Researcher: The target is probable cold shock protein A from Mycobacteriales: MAQGTVKWFNAEKGFGFIAPDDGSSDVFVHYSEIQGSGFRTLEENQKVEFEIGEGAKGPQAQNVTAL

The starting binder is a nanobody, numbered sequentially along its chain: EVQLVESGGGLVQPGGSLRLSCAASGRTLSGYDMAWFRQAPGQEREFVAGILVDIGYRLYADSVRGRFTNSRDNSKNTLYLQMNSLRAEDTAVYYCAAISSDVDYYPFNYKSYKYWGQGTLVTVSS

Here is the predicted structure of the unmutated complex.
Amino acid sequence: MAQGTVKWFNAEKGFGFIAPDDGSSDVFVHYSEIQGSGFRTLEENQKVEFEIGEGAKGPQAQNVTAL
Amino acid sequence: EVQLVESGGGLVQPGGSLRLSCAASGRTLSGYDMAWFRQAPGQEREFVAGILVDIGYRLYADSVRGRFTNSRDNSKNTLYLQMNSLRAEDTAVYYCAAISSDVDYYPFNYKSYKYWGQGTLVTVSS
């Protein structure tokens, strides 16, 4: 599990980027990986916990949970 | 309809530079996210660079980061790709692609994009 801060997220496009706490490169997140009920979105500066996975489109955040 | 035409490809030596242009017509680019993809023989189209119209965020494949610069000139309705420090592995047909900026898509997946140019060939060879 990794932790980071949402750099930005756009609900219309359905994706955004997370800046990992360890300073590594921004990680792509698709809305389908956001855990929880209701509206799947993230806010700028939201702290999150996530797994780094390998999707068909390269590295991405998976199982993203707001902290 | 958006129609896209790429230009600026050619033969260049390793370490050289090229600037690609993608001229749009039919509609202005102001509602579209744009990307460059490339395709080498026998390969699928590979994401190179993108630009998100609403926030101006530029995306780059790791293989080109620091060498290629993506930009947009709305007054000329044109997308540019400045390619520096070119390598043999950059040899490919380069395509400009577009999708409406207000729809759900995967920016690195060529199948997400609706509009495509015909491509411009870049050959990097001694």

Modeller: All structures and binding changes here are a computational model's predictions, and none is an experimental observation.

Researcher: Binder Val103, in CDR3, has no contacts we can assign, because the starting design has no reliable docked position. Tell me what Val103→Ser does to affinity for the target.

Modeller: It leaves predicted affinity about unchanged. The serine only grazes target Glu12 and Lys13, apparently too lightly to matter. The starting design remains the parent, the best so far, on which each mutant is built.

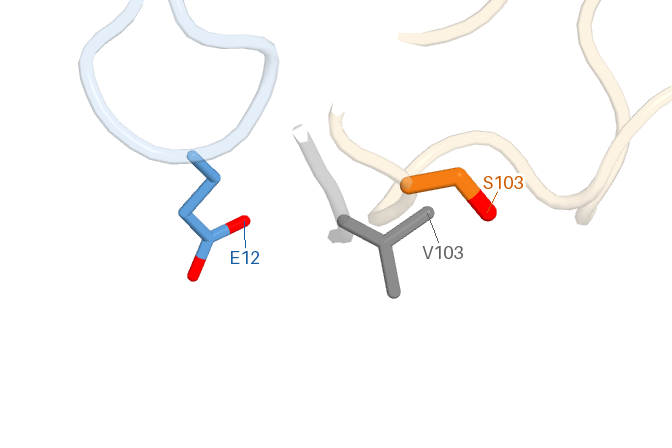
Val103→Ser near target Glu12, with the old side chain in gray, the new one in orange and target residues in blue. Each close-up shows one of several predicted models, with close polar atoms joined by dashes; only those that persist from model to model count as bonds in the text.

Researcher: Suppose Tyr106→Phe were introduced, at another CDR3 position whose partners are unknown. What would happen to binding?

Modeller: Probably little change at all. The ring loses its hydroxyl, but the complex is still too uncertain to say what either version touches. The parent stays.

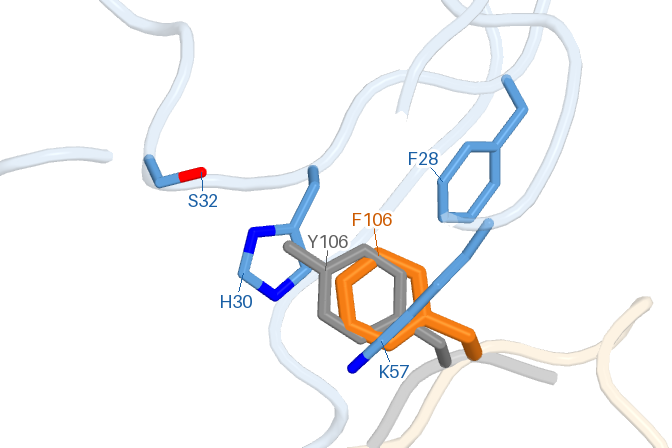
Tyr106→Phe with target Phe28, His30, Ser32 and Lys57.

Researcher: Neighboring Pro107 also has no established contacts. Predict the consequence of Pro107→Leu for target engagement.

Modeller: Probably weaker engagement, so leucine is not kept. No dependable pose emerges. Proline restricts the backbone, and replacing it may loosen CDR3, though that is only an inference.

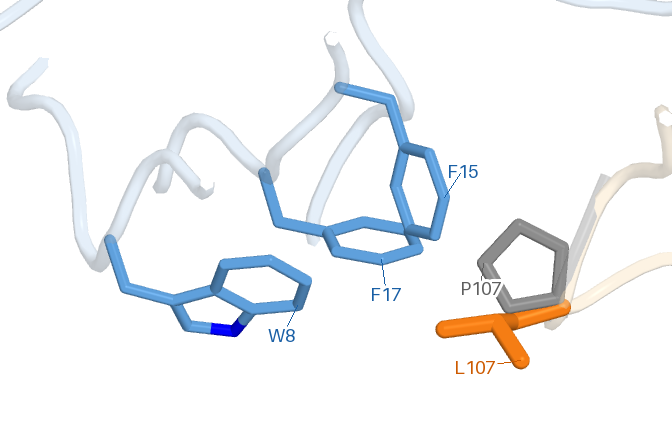
Pro107→Leu with target Trp8, Phe15 and Phe17, the old binder overlaid on the new pose.

Researcher: Will the target be bound less tightly after Tyr106→Val together with Phe108→Ile? Neither CDR3 ring has a known partner.

Modeller: Yes, less tightly in the prediction, and the pair is dropped. The docking remains unresolved. Two broad aromatic rings become smaller, branched side chains, which could cost packing surface, but I cannot divide the blame between them.

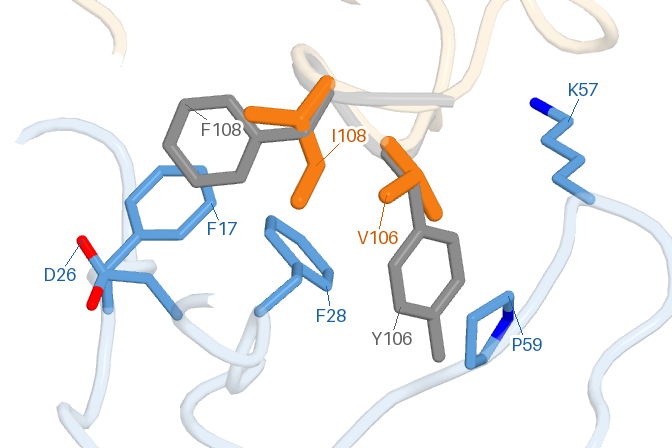
Tyr106→Val and Phe108→Ile with target Phe17, Asp26, Phe28, Lys57 and Pro59, the old binder overlaid on the new pose.

Researcher: Is the mutant with Ser101→Glu and Pro107→Ile, both in the still unplaced CDR3, predicted to strengthen or weaken binding?

Modeller: Predicted to weaken it, so the parent stands. Again there are no trustworthy contacts. The result agrees with the earlier proline replacement, although the added negative charge could also contribute.

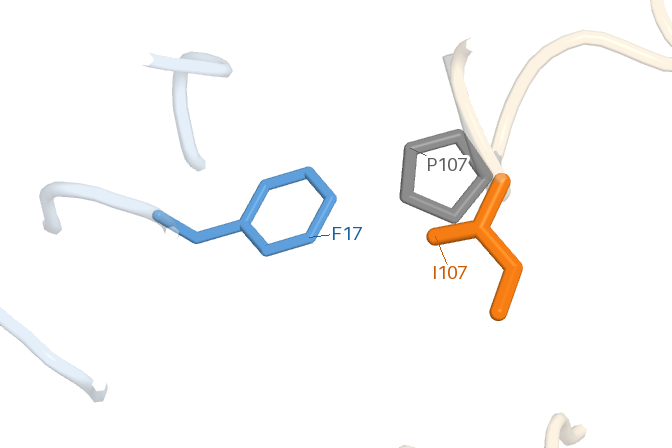
Pro107→Ile with target Phe17, the old binder overlaid on the new pose.

Researcher: Take Leu52→Ile in CDR2 with Asn109→Asp in CDR3, neither of which has defined contacts in the parent. Is the pair expected to be affinity-enhancing or affinity-reducing?

Modeller: Expected to be enhancing, and this mutant becomes the parent. It has a credible pose, with Ile52 resting against target Trp8, Lys13 and Phe15, and Asp109 forming a salt bridge with target Lys57. A hydrophobic side chain suits those rings and an acid suits the lysine, so either change, or both, could be responsible.

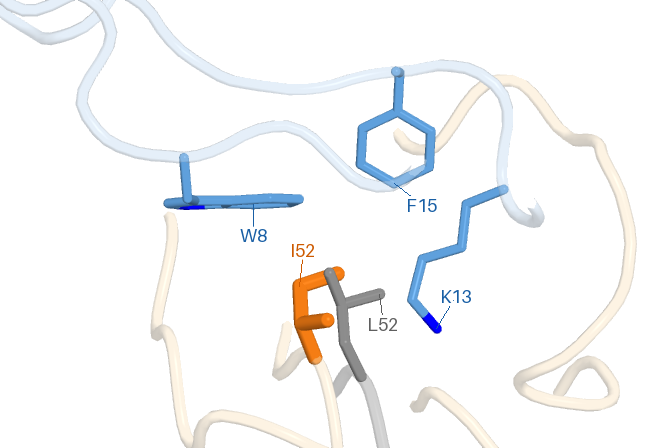
Leu52→Ile with target Trp8, Lys13 and Phe15.

Researcher: In CDR3, Tyr105 now lies against target Phe15 and shares a backbone-to-backbone hydrogen bond with target Lys13. Tell me what Tyr105→Asp does to affinity.

Modeller: It lowers predicted affinity and is discarded. Asp105 forms a salt bridge with target Lys57, and binder Tyr106 trades target His30 for Gly58 and Pro59. However, both position 105 and binder Pro107 lose their packing on target Phe15. The new polar contacts apparently fail to compensate for uncovering that ring.

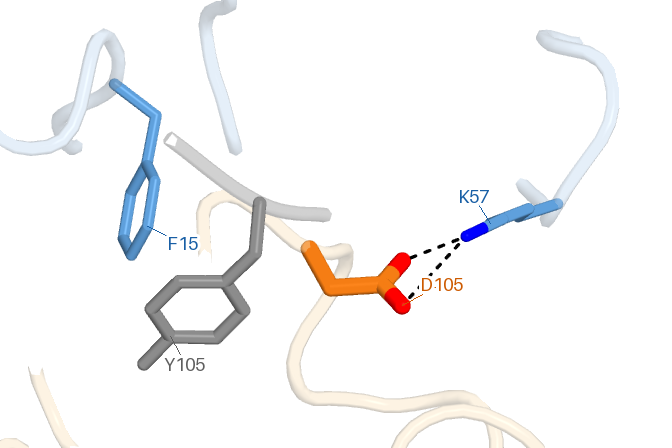
Tyr105→Asp with target Phe15 and Lys57.

Researcher: Tyr57, in CDR2, contacts target Lys7, Trp8 and Phe17 and hydrogen-bonds to Asp26. Binder Tyr106 contacts target Phe28, His30 and Lys57, with a hydrogen bond to the histidine. Suppose Tyr57→Arg and Tyr106→Asn were introduced together. What would happen?

Modeller: Binding would probably weaken greatly, so neither is retained. The binder no longer has a convincing placement. Removing a well-connected ring from each of two loops plausibly undermines the interface, but their separate costs are unknown.

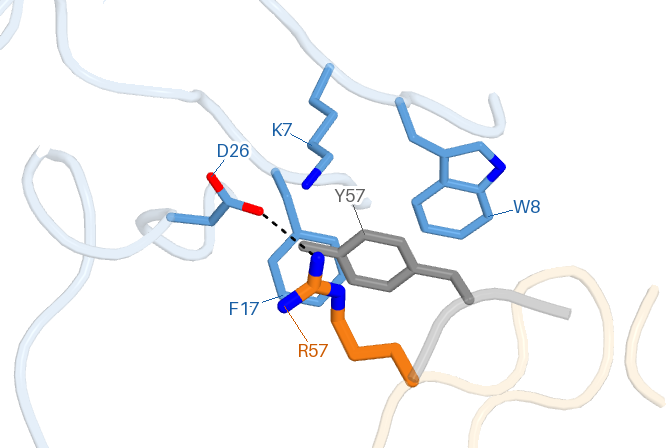
Tyr57→Arg with target Lys7, Trp8, Phe17 and Asp26.

Researcher: Ser112, in CDR3, makes no consistent contact with the target. Predict the consequence of Ser112→Glu for engagement.

Modeller: Probably much stronger engagement, making this the new parent. Glu112 lies against target Lys57 and forms a salt bridge, presumably because it has the length and charge that serine lacks.

Other contacts shift too. Binder Tyr106 gains packing on target Gly58 and a hydrogen bond to the Pro59 backbone, while framework Asp62 hydrogen-bonds to target Ser25. Target Lys13 loses its salt bridge with binder Asp54, its packing with Asp104 and its backbone bond with Tyr105.

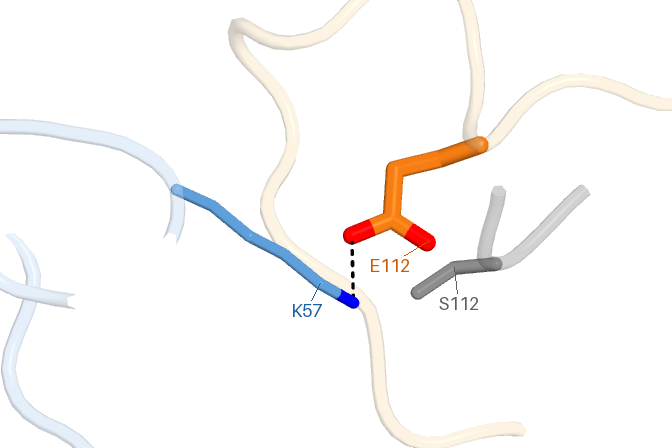
Ser112→Glu with target Lys57.

Researcher: Tyr106 now touches target Phe28, Lys57, Gly58 and Pro59, with that hydrogen bond to the Pro59 backbone. Will the target be bound less tightly after Tyr106→Phe in this parent?

Modeller: Yes, far less tightly by prediction, so tyrosine stays. Phenylalanine packs against target Phe28, His30 and Lys57 but leaves Gly58 and Pro59. The missing hydroxyl probably tethered the ring there. The same change was neutral in the starting design, perhaps because there was no settled interface to disrupt.

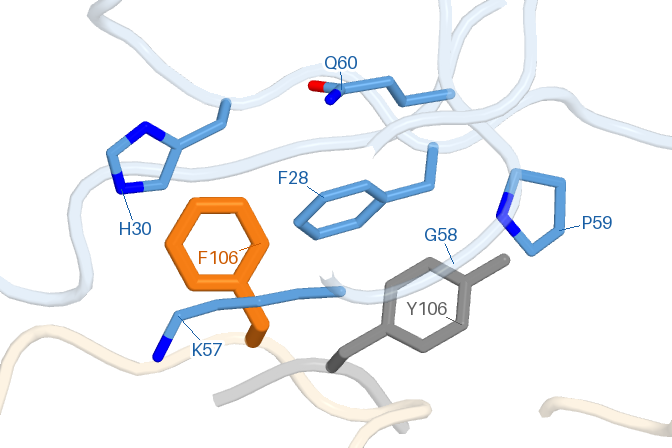
Tyr106→Phe with target Phe28, His30, Lys57, Gly58, Pro59 and Gln60.

Researcher: Binder Tyr105 still rests on target Phe15. Is the Tyr105→Thr variant predicted to strengthen or weaken binding?

Modeller: Predicted to weaken it sharply, and it is set aside. Threonine only brushes target Phe15 and Phe28, and binder Pro107 again loses Phe15. Both small replacements, charged and neutral, have this effect on the proline, suggesting that the large ring both covers Phe15 and supports the loop.

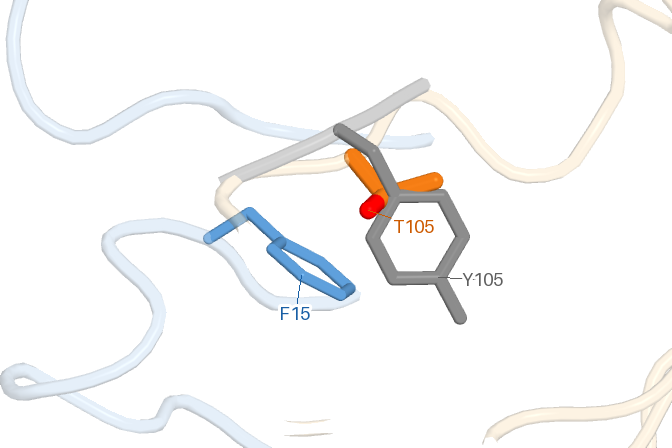
Tyr105→Thr with target Phe15.

Researcher: Binder Glu112 packs and pairs with target Lys57. Is Glu112→Gln expected to be affinity-enhancing or affinity-reducing?

Modeller: Expected to be strongly reducing, so glutamate remains. Glutamine hardly reaches the lysine, and binder Tyr106 loses target Gly58 and Pro59. The earlier contacts with target Lys13 return without rescuing the mutant. Since glutamine is nearly the same size as glutamate, charge is probably what counts.

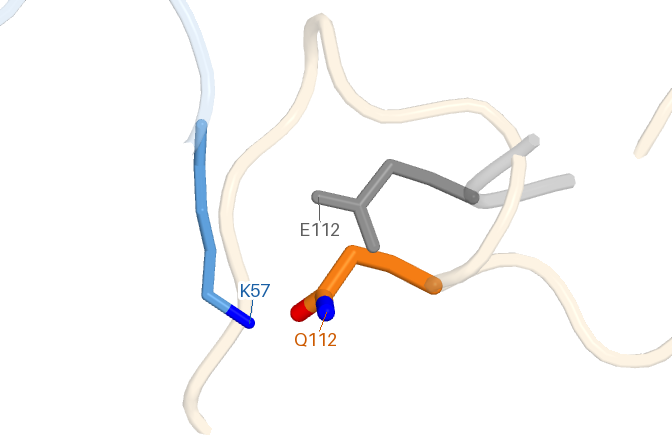
Glu112→Gln with target Lys57.

Researcher: Binder Ile52 contacts target Trp8 and Lys13, and binder Phe108 contacts target Phe17. Tell me what Ile52→Val plus Phe108→Trp does to affinity.

Modeller: It lowers predicted affinity substantially, and the parent is unchanged. Both positions keep their partners, with Val52 adding target Phe15 and Trp108 adding target Phe28. Yet binder Tyr106 moves from target Gly58 and Pro59 to His30. That rearrangement may be the cost, though neither change is isolated as its cause.

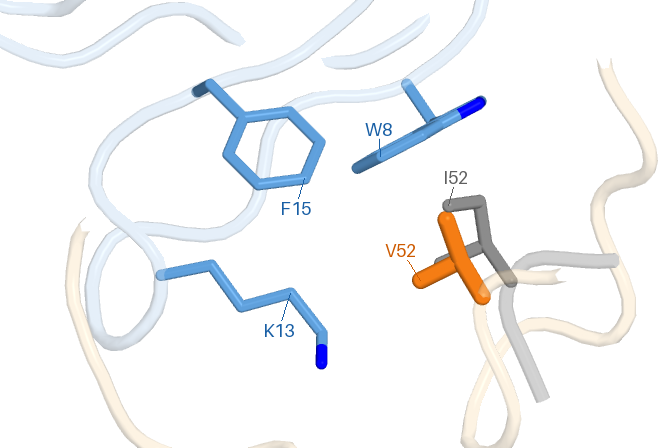
Ile52→Val with target Trp8, Lys13 and Phe15.

Researcher: Binder Val103 only skims target Lys13 and Phe15 in this parent. Suppose Val103→Ser were introduced here. What would happen to binding?

Modeller: It would likely improve, and the mutant takes over as parent. Serine skims the same two residues, so the contacts do not explain the gain. A small polar residue might suit this edge of the interface once the loop is docked, which would fit the lack of benefit in the starting design.

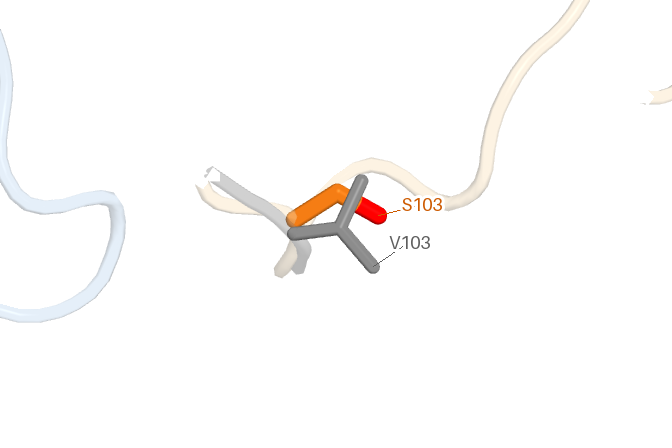
Val103→Ser, with no target residue close enough to be drawn.

Researcher: Neither Asp54 in CDR2 nor Lys114 in CDR3 has a stable partner on the target. Predict the consequence of Asp54→His with Lys114→Asp.

Modeller: Probably no real change in engagement, and the pair is not carried forward. Neither new residue makes a lasting contact, which may be why altering their charges together matters so little.

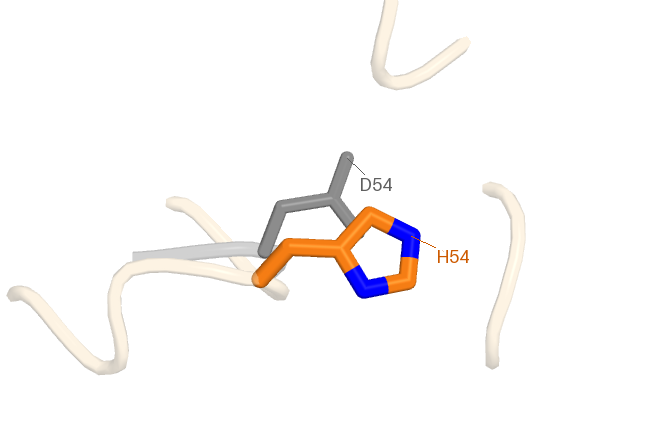
Asp54→His, with no target residue close enough to be drawn.

Researcher: Asp104, in CDR3, hydrogen-bonds to target His30. Will the target be bound less tightly after Asp104→Phe?

Modeller: Yes, the model has it bound much less tightly, so aspartate is kept. The new ring meets target Lys13, Gly14 and Tyr31, but the His30 bond disappears and binder Tyr106 loses target Gly58 and Pro59. The bulky group seems to gain its packing by displacing more useful interactions.

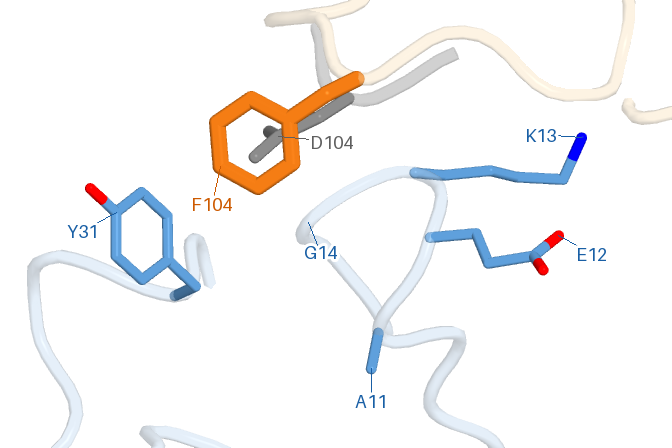
Asp104→Phe with target Ala11, Glu12, Lys13, Gly14 and Tyr31, the old binder overlaid on the new pose.

Researcher: Arg58, in CDR2, has no persistent target contact. Is the Arg58→Pro variant predicted to strengthen or weaken binding?

Modeller: Predicted to weaken it severely, and it is rejected. Proline makes no persistent contact either, so direct interactions offer no explanation. It lacks a backbone NH and restricts backbone angles, which could distort the stretch carrying binder Tyr57 and Leu59.

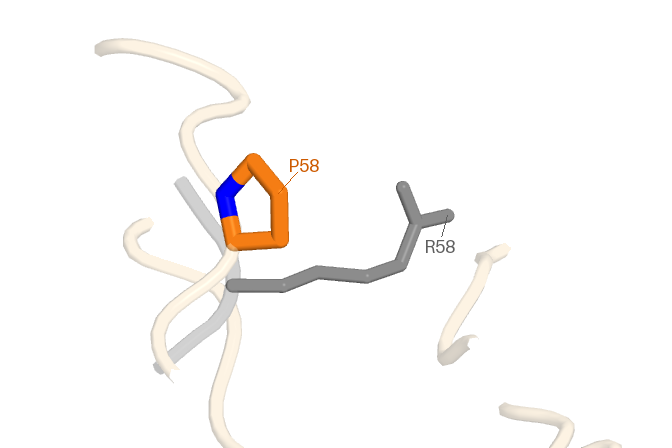
Arg58→Pro, with no target residue close enough to be drawn.

Researcher: Binder Phe108 sits against target Phe17. Is Phe108→Pro expected to be affinity-enhancing or affinity-reducing?

Modeller: Expected to be markedly reducing, so phenylalanine stays. Proline keeps no regular contact with the target. The loss of ring-to-ring packing is a likely cause, and a second consecutive proline may also strain CDR3.

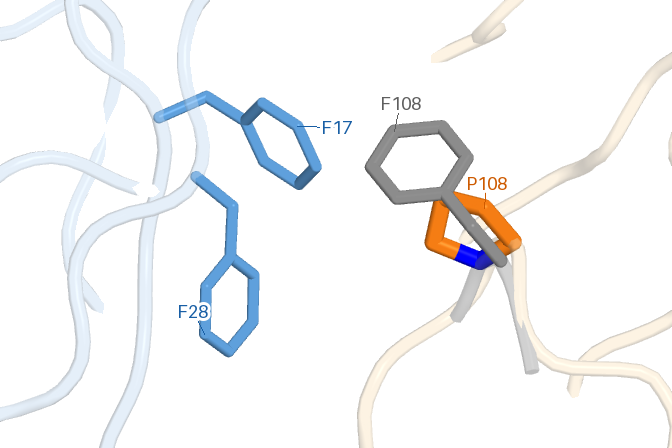
Phe108→Pro with target Phe17 and Phe28.

Researcher: Binder Tyr57 spans target Lys7, Trp8 and Phe17 and hydrogen-bonds to Asp26. Tell me what Tyr57→Gly does to affinity.

Modeller: It lowers predicted affinity a great deal and is not adopted. Glycine holds none of those contacts, and binder Tyr106 also loses its packing on target Pro59. This single change suggests that Tyr57 is an anchor in its own right, combining aromatic packing with a polar bond.

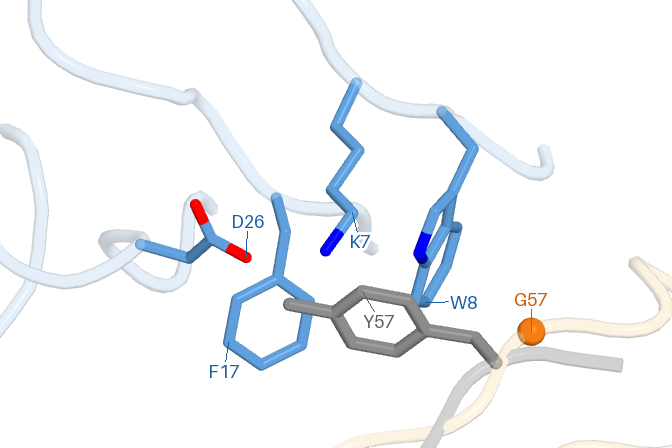
Tyr57→Gly with target Lys7, Trp8, Phe17 and Asp26.

Researcher: Which design is best overall?

Modeller: The one carrying Leu52→Ile, Val103→Ser, Asn109→Asp and Ser112→Glu. It is predicted to bind far better than the starting design, with a confidently modelled interface.

Its sequence is: EVQLVESGGGLVQPGGSLRLSCAASGRTLSGYDMAWFRQAPGQEREFVAGIIVDIGYRLYADSVRGRFTNSRDNSKNTLYLQMNSLRAEDTAVYYCAAISSDSDYYPFDYKEYKYWGQGTLVTVSS

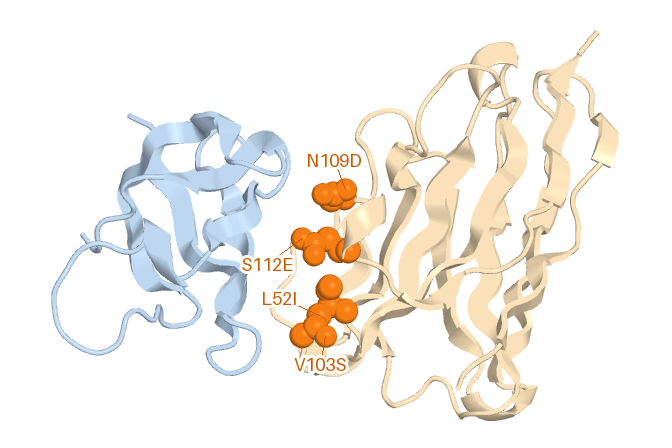
The final complex, with the target in pale blue, the binder in pale orange and side chains that differ from the start as orange spheres.

Researcher: What does this target want from a binder?

Modeller: The predictions favor covering its exposed aromatic residues, Trp8, Phe15, Phe17 and Phe28, with rings and other hydrophobic side chains. CDR2 supplies Ile52, Ile55, Tyr57 and Leu59, while CDR3 supplies Tyr105, Tyr106, Pro107 and Phe108. Tyrosine suits binder positions 57 and 106, where it also hydrogen-bonds to target Asp26 and the Pro59 backbone, respectively.

Around that core, they favor well-placed acids, especially binder Glu112 against target Lys57, and binder Asp104 against target His30. Binder Asp33 also pairs with target Lys13, and binder Asp62 bonds to target Ser25, though neither is changed in any mutant. Serine is preferred to valine at binder position 103, for unclear reasons.

The predictions argue against shrinking the binder's contacting rings, removing the Tyr106 hydroxyl, neutralizing Glu112, putting a bulky ring at 104, replacing Pro107 with leucine, or introducing proline at 58 or 108. They also disfavor gaining a salt bridge or extra packing at the expense of covering target Phe15 or keeping binder Tyr106 on target Pro59.